Mutating an antibody Fv against a Burkholderia stabilis DUF2188 protein

The antibody covered a patch of aromatic and aliphatic side chains on the strands of a DUF2188 domain-containing protein from Burkholderia stabilis, along with a neighboring loop flanked by basic residues. All structures and binding effects here were computed, and only experiments could confirm them.

Target: MTTSSSLLSQAPPALHVFEQDGGWHWGITIPRAIGSGFKLIAYSEHIFSAEDTAQRDGDRALASIVASDGH

Starting Fv: VH: QVQLQQSGTELKKPGASVKISCKATGYRFSVDLVEWIKQRPGHGLEWIGEIFVGEGYTNYNENFKGKATFTANTSSNTVYMQLSSLTSEDSAVYYCARAYALIDIDYWGQGTLVTVSA VL: DIVMTQSQKFMSTSVGDRVSVTCKASQNIGDDLAWYQEKPGQSPKTLIYSASSRFSGVPDRFTGSASGTDFTLTITNVQSEDLAEYFCQQDYYDPITFGGGTKLEIK

The two are predicted to dock like this:
């Protein structure tokens, strides 16, 4: 009862795309139920040369997380 | 293998500050959440706060606001915690720890002993 | 703040035994509970995350379970190397909070 569904049912995951040290990255977080903190649930293992490439890869990862929850 | 290596033992006087380093080996910080935890005998483990390395966001336990400050230097693969205005209550072992996807904390640093005495 | 209560501070057992370490959350935290092992002279290591999932490399004699706000770490076939302090932790609410710990001694 108390597994991955509780992570997704609390609040939607958020995709973060950002530049660091000359490369582009993404991370996916969920907020804690109370407070301003969040939990990291996925991140890019690649460093992307362009923002749109990081965005597309992050969008696929987010879609995969949402799909794995759904059934 | 992933490891978090912290700076060594610190002996400080009241009123001073200290900066503890936490360097990752076996992987590079990028989008990591790094947690900081205080351990004193008889007081258990206290969460100090966290830094989201990728965007530099910090989140502090209310009890440590104004005491602790987190920073990161991604080019040196290192995060830092500075403790200001030290008192004897700050004498403790301090841990950095990595939070990873769906896991609260997967790897802990070895700890840094800070002793504050007059 | 969410209080995590480990009511037994000390437990003593023998090699081969079964032992259960308990942790109670003061409010509903879902399954956002972890168990850590701190052996003498070593930093903590993760045993269990999400209440019942074993971290990589953790032997299957360690199991986590939950019933409402009551959480249990069960160690079967206790080994001498299980001499440690065991902590629970929640990260459902800010601030993250830990249980007071349970020291397991092996006869």
């Amino acid at each position: 009862m108390t597994t991955s569904s509780s992570l997704l049912s609390q609040a939607p995951p958020a995709l973060h795309v950002f530049e660091q040290d000359g490369g582009w990255h993404w991370g996916i977080t969920i907020p804690r139920a109370i407070g301003s903190g969040f939990k990291l649930i996925a991140y890019s293992e690649h460093i992307f040369s362009a923002e749109d490439t990081a965005q597309r890869d992050g969008d696929r990862a987010l879609a995969s997380i949402v799909a794995s929850d759904g059934h | 293998q992933v490891q978090l290596q912290q700076s060594g033992t610190e002996l400080k006087k009241p009123g001073a500050s200290v900066k503890i380093s936490c360097k990752a080996t076996g992987y590079r910080f990028s989008v990591d959440l790094v947690e900081w935890i205080k351990q004193r005998p008889g007081h258990g483990l206290e969460w100090i706060g966290e830094i989201f390395v990728g965007e530099g966001y910090t989140n502090y336990n209310e009890n440590f606001k104004g005491k602790a400050t987190f920073t990161a230097n991604t080019s040196s693969n290192t995060v830092y915690m500075q403790l200001s205005s030290l008192t004897s209550e700050d004498s403790a072992v301090y841990y950095c720890a990595r939070a990873y996807a769906l896991i609260d904390i997967d790897y802990w640093g070895q700890g840094t002993l800070v002793t504050v005495s007059a | 703040d969410i209080v995590m209560t480990q009511s037994q501070k000390f437990m003593s057992t023998s090699v081969g035994d079964r032992v259960s370490v308990t942790c109670k959350a003061s409010q509903n935290i879902g399954d956002d509970l972890a168990w850590y092992q701190e052996k003498p002279g070593q930093s903590p290591k993760t045993l269990i995350y999400s209440a019942s999932s074993r971290f990589s490399g953790v032997p299957d004699r360690f199991t986590g379970s939950a019933s409402g706000t009551d959480f249990t770490l069960t160690i079967t076939n206790v080994q001498s190397e299980d001499l440690a302090e065991y902590f629970c932790q929640q990260d459902y609410y800010d601030p993250i909070t830990f249980g007071g710990g349970t020291k397991l001694e092996i006869k």

Each design was compared with its parent, the best design up to that point. Antibody residues are marked VH or VL and numbered sequentially along each chain, not by an antibody numbering scheme.

Design 1. VL Y92R replaced a CDR-L3 tyrosine that lay against target A33 and shared a backbone hydrogen bond with it. The takeaway was that predicted binding held steady, so the parent stayed. Arginine kept the bond, which needs no particular side chain, while VL Y93 took over the packing.

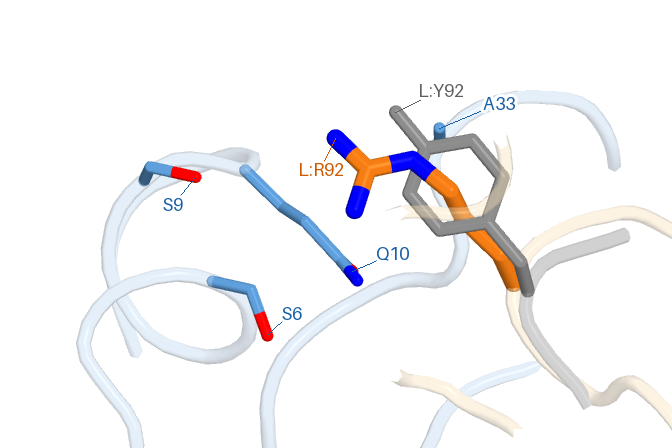
VL Y92R near target S6, S9, Q10 and A33, with the old side chain gray, the new one orange and target residues blue. Here and below, any dashes link polar atoms that lie close in one sampled model; the text goes by what most predictions agree on, which may be fewer bonds.

Design 2. In VH G54M/E55T/A101I, the glycine had grazed target F18 and Q20, the glutamate had contacted target H16 and F18, and the alanine had rested on target I41. Relative to the parent, the set was likely detrimental to binding and was dropped. The complex could not be modelled reliably, leaving the cause unknown.

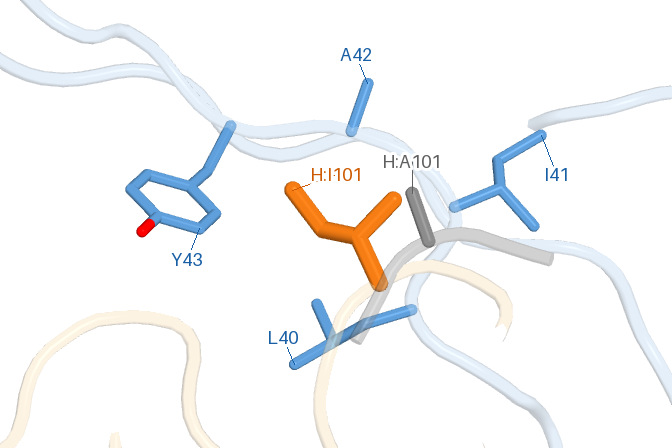
VH A101I with target L40, I41, A42 and Y43.

Design 3. VH V53D put a charge in place of a CDR-H2 valine that only brushed target Q20. Against the parent, it lost on predicted affinity and was discarded. No dependable binding geometry emerged, but the valine may have supported its own loop in a way aspartate could not.

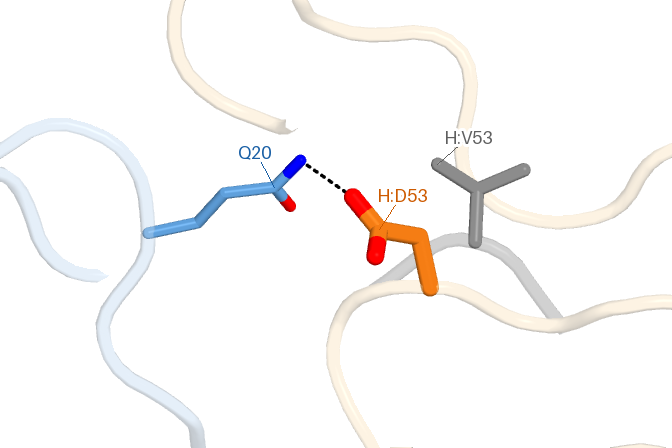
VH V53D beside target Q20.

Design 4. VH E35W/F52N changed a glutamate at the edge of target R32 and a phenylalanine nestled against target H16 and F38. Introduced into the parent, the pair produced a large predicted loss in binding and was rejected. The structure was uncertain; losing the aromatic ring or crowding in a tryptophan could each have been responsible.

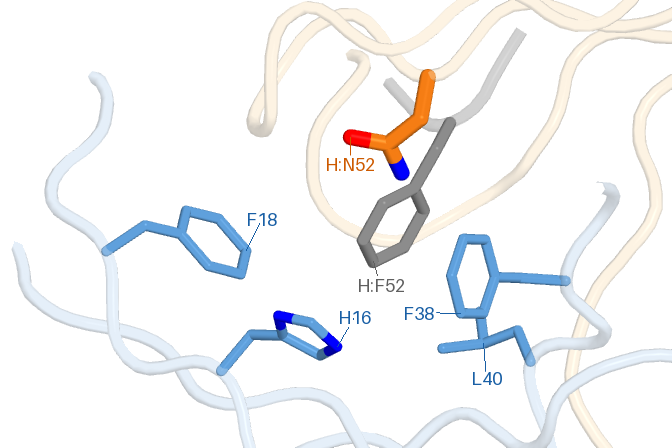
VH F52N among target H16, F18, F38 and L40.

Design 5. VH L33M/Y57I altered two residues lying against target F38, with the leucine also reaching target K39 and L40. Here, predicted binding improved, and this design became the parent. Both new side chains packed on target F38, and VH A101 gained contact with target L40. The reshaped nonpolar surface may have fitted better, though neither mutation was tested alone.

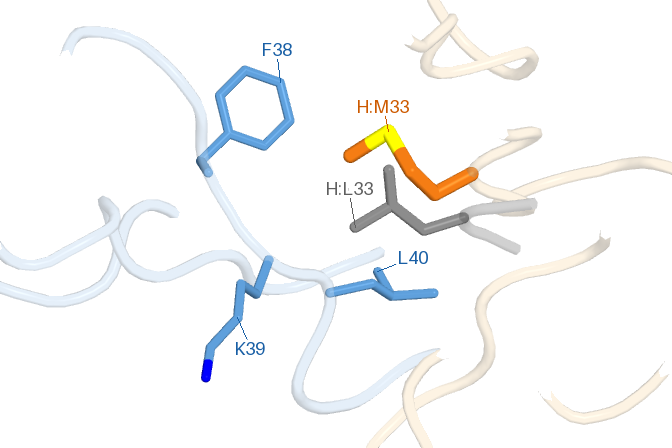
VH L33M with target F38, K39 and L40.

Design 6. In VH S30A/D32N/F52Y, the serine had touched target H25, the aspartate had no stable partner, and the phenylalanine had met target H16 and F38. The combination was likely beneficial for binding and was carried forward. The tyrosine extended its packing to target L40, the alanine met target Q20, and the asparagine skimmed target L40 and Y43. VH R28 traded a salt bridge to target D21 for hydrogen bonds to target H25 and S44, while VH A101 lost target L40. Any of the three mutations could have contributed.

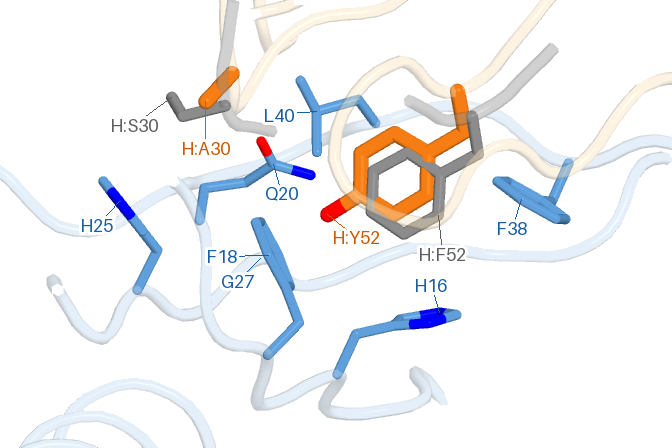
VH F52Y and S30A with target H16, F18, Q20, H25, F38 and L40.

Design 7. VH L102W enlarged a CDR-H3 leucine that, in this parent, made only glancing contact with target I41. The variant tied on predicted affinity and was not kept. Tryptophan reached target S4, L8 and I41, and VH D104 gained a salt bridge to target K39. These contacts did not explain the tie, although gripping a possibly mobile N-terminus can cost as much as it returns.

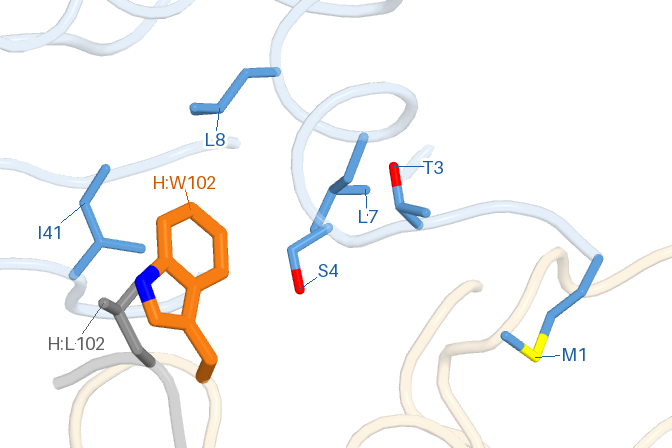
VH L102W with target S4, L7, L8 and I41.

Design 8. VH Y52F/E55V changed the tyrosine covering target H16, F38 and L40 and the glutamate hydrogen-bonded to target H16. The pair produced a predicted loss in binding, so the parent stood. Packing largely persisted, but the bond to target H16 vanished, as did those from VH G54 and T74 to target Q20. A shift in CDR-H2 was a possible cause, though the two mutations could not be separated.

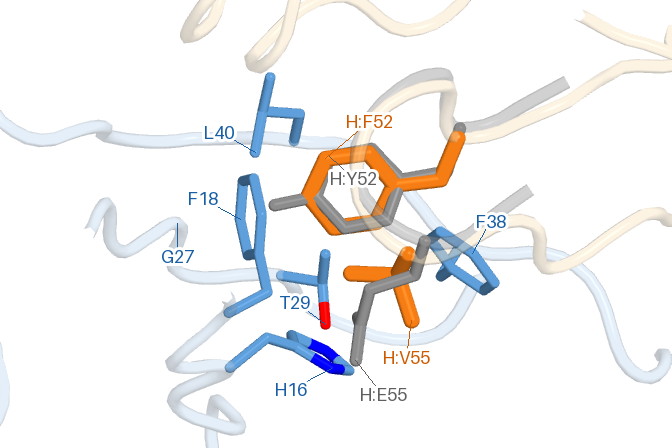
VH Y52F and E55V with target H16, F18, T29, F38 and L40.

Design 9. VH A101P replaced the CDR-H3 alanine resting on target I41. The result was improved predicted binding, and the mutation joined the parent. Proline lay along target L40, I41, A42 and Y43. Its compact ring probably suited this nonpolar stretch, and by restricting the backbone it may have held the loop in its bound shape.

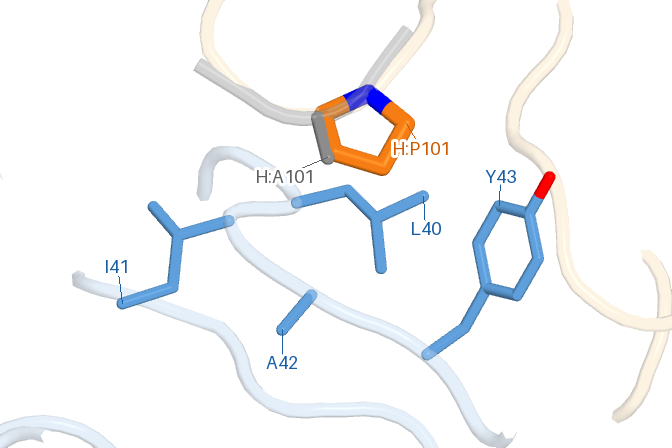
VH A101P along target L40, I41, A42 and Y43.

Design 10. VL D31Y swapped a CDR-L1 aspartate that only just reached target S4. It was likely neutral for binding and was left out. The tyrosine found no lasting partner, suggesting that this position lay outside the working interface.

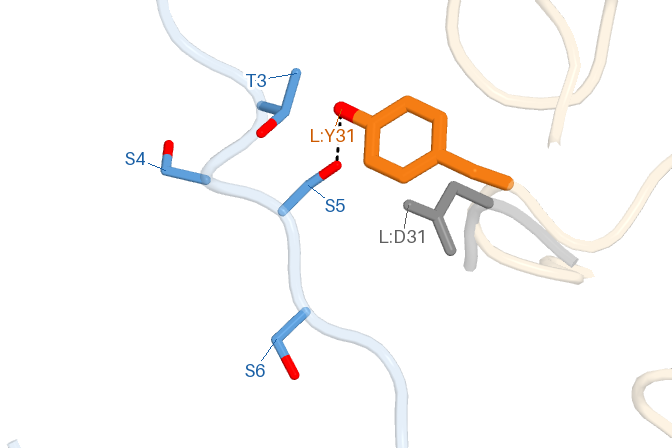
VL D31Y near target T3, S4, S5 and S6.

Design 11. VH M33I was combined with VL D91E/Y93F. The methionine had touched target F38 and L40, the aspartate had formed a salt bridge with target K39, and the tyrosine had lain on target A33 and I34. Against the parent, the variant lost heavily on predicted affinity and was discarded. Packing at these positions survived, but glutamate failed to make the salt bridge, and VH R28 lost hydrogen bonds to target H25 and S44. The longer acid may have misplaced its charge, though the branched isoleucine could also have mattered.

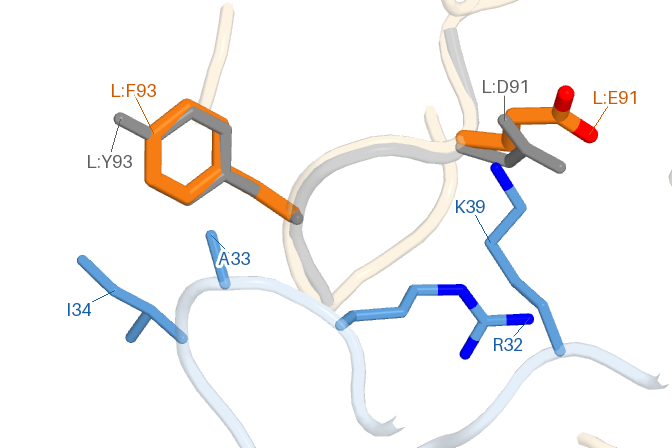
VL D91E and Y93F with target R32, A33, I34 and K39.

Design 12. VL Y92R was tried on the updated parent, where the tyrosine still packed and bonded with target A33. It produced no net change in predicted binding and was not adopted. The backbone bond again survived, suggesting that the ring added little.

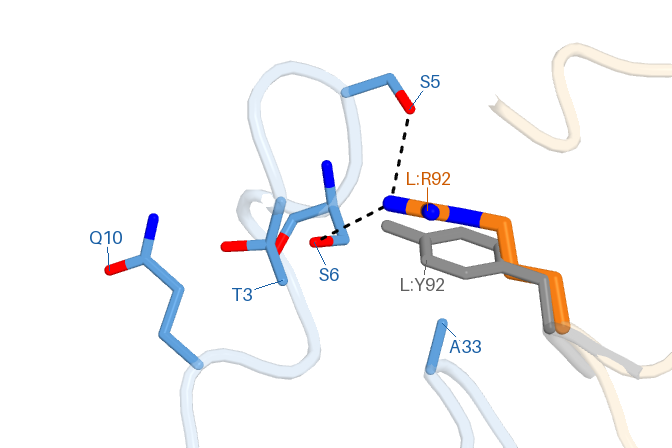
VL Y92R near target S5, S6, Q10 and A33.

Design 13. VL Y93F alone removed the hydroxyl from the ring lying on target A33 and I34. Predicted binding held steady, and the parent stayed. Phenylalanine made the same contacts, so the hydroxyl appeared dispensable, pointing to the other mutations as the problem in design 11.

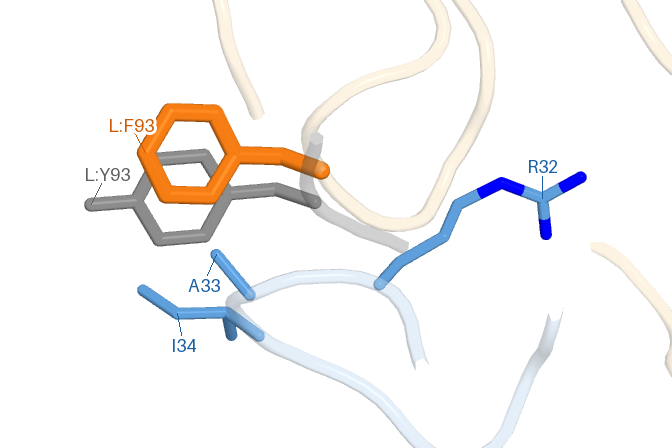
VL Y93F with target R32, A33 and I34.

Design 14. VH V34M, at a valine with no consistent target contact, was paired with VL Y92R, at the tyrosine beside target A33. Together they were likely neutral for binding, and neither was kept. Methionine also stayed clear of the target, while arginine retained the backbone bond and touched target Q10 without evident benefit.

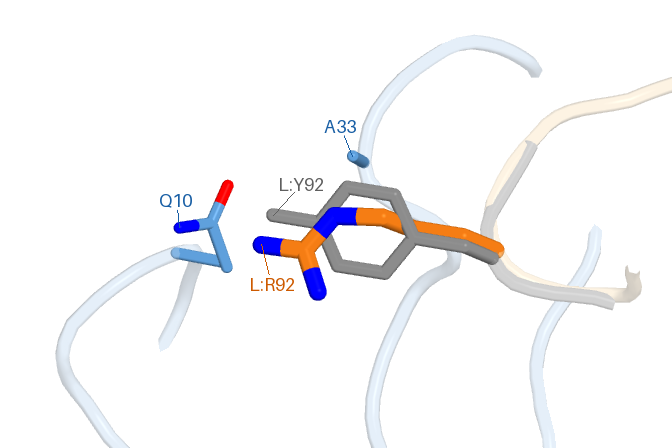
VL Y92R with target Q10 and A33.

Design 15. VH E55L/P101N accompanied VL D94N. The glutamate had bonded to target H16, the proline had covered target L40 through Y43, and the aspartate had paired with target R32 while bonding to the backbone of target I34, S36 and G37. The variant lost by a wide margin on predicted affinity and was rejected. VH L55 kept only packing, VH N101 bonded to the target L40 backbone but covered less of the strand, and VL N94 gave up the salt bridge. Losing the charge and the proline ring were both plausible causes.

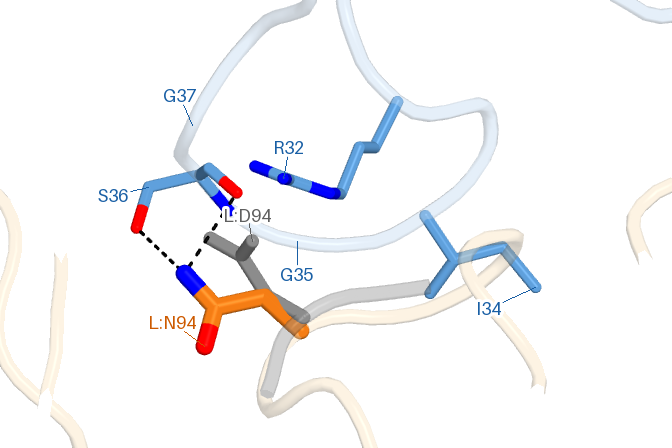
VL D94N with target R32, I34, G35, S36 and G37.

Design 16. VH Y52F/I57Y restored two starting residues alongside VL Y93F. VH Y52 had spanned target H16, F18, F38 and L40, VH I57 had met target F38, and VL Y93 had touched target A33 and I34. The set produced a predicted loss in binding and was dropped. VH F52 no longer reached target H16 or L40, VH Y57 stayed on target F38, and VL F93 lost target A33. Since VL Y93F alone had been neutral, one or both VH reversions were probably responsible.

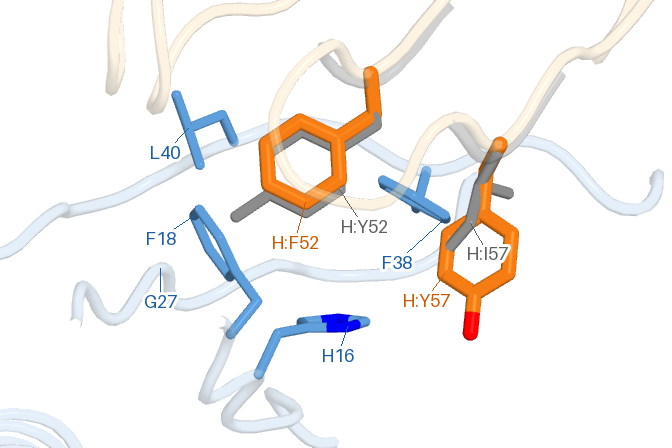
VH Y52F and I57Y with target H16, F18, F38 and L40.

Design 17. VH E55P replaced the glutamate that hydrogen-bonded to target H16 and lay against target H16 and F18. Predicted binding was essentially unchanged, so the parent remained. Proline kept the packing without the hydrogen bond. That bond therefore seemed replaceable, and its loss alone was unlikely to explain designs 2, 8 and 15.

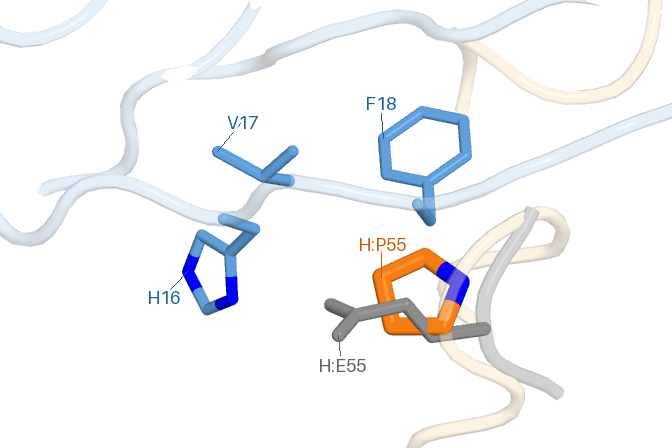
VH E55P with target H16, V17 and F18.

The best overall was design 9, carrying VH S30A/D32N/L33M/F52Y/Y57I/A101P and an unchanged VL. It was predicted to bind far better than the starting Fv, with a confidently modelled interface.

Final Fv: VH: QVQLQQSGTELKKPGASVKISCKATGYRFAVNMVEWIKQRPGHGLEWIGEIYVGEGITNYNENFKGKATFTANTSSNTVYMQLSSLTSEDSAVYYCARAYPLIDIDYWGQGTLVTVSA VL: DIVMTQSQKFMSTSVGDRVSVTCKASQNIGDDLAWYQEKPGQSPKTLIYSASSRFSGVPDRFTGSASGTDFTLTITNVQSEDLAEYFCQQDYYDPITFGGGTKLEIK

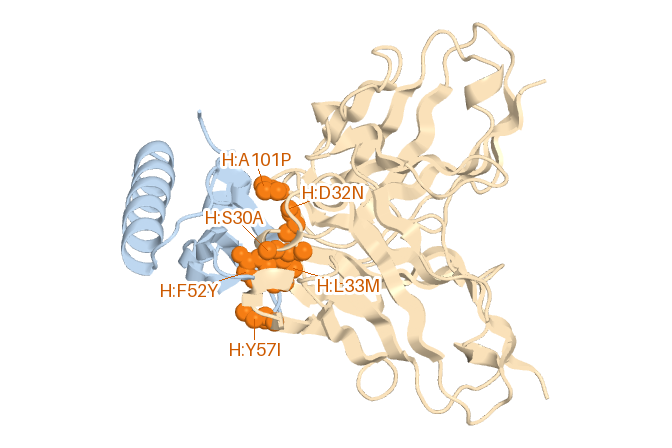
The final complex, with the target pale blue, the Fv pale orange and side chains that differ from the start shown as orange spheres.

On the target's strands, the predictions favored close, largely nonpolar packing: tyrosine at VH 52 across target H16, F18, F38 and L40, methionine at VH 33 and isoleucine at VH 57 against target F38, and proline at VH 101 along target L40 through Y43. Only the proline's benefit was shown in isolation. Around the target's basic residues, they favored keeping the acids, with VL D91 and D32 facing target K39, and VL D94 and VH E50 facing target R32. VL 92 and 93 tolerated the substitutions tried, and VH 55 accepted proline.

The predictions argued against aspartate at VH 53 and, less directly, against removing the ring or hydroxyl at VH 52, lengthening VL D91 or neutralizing VL D94. Extra bulk near the target's N-terminus brought no predicted reward.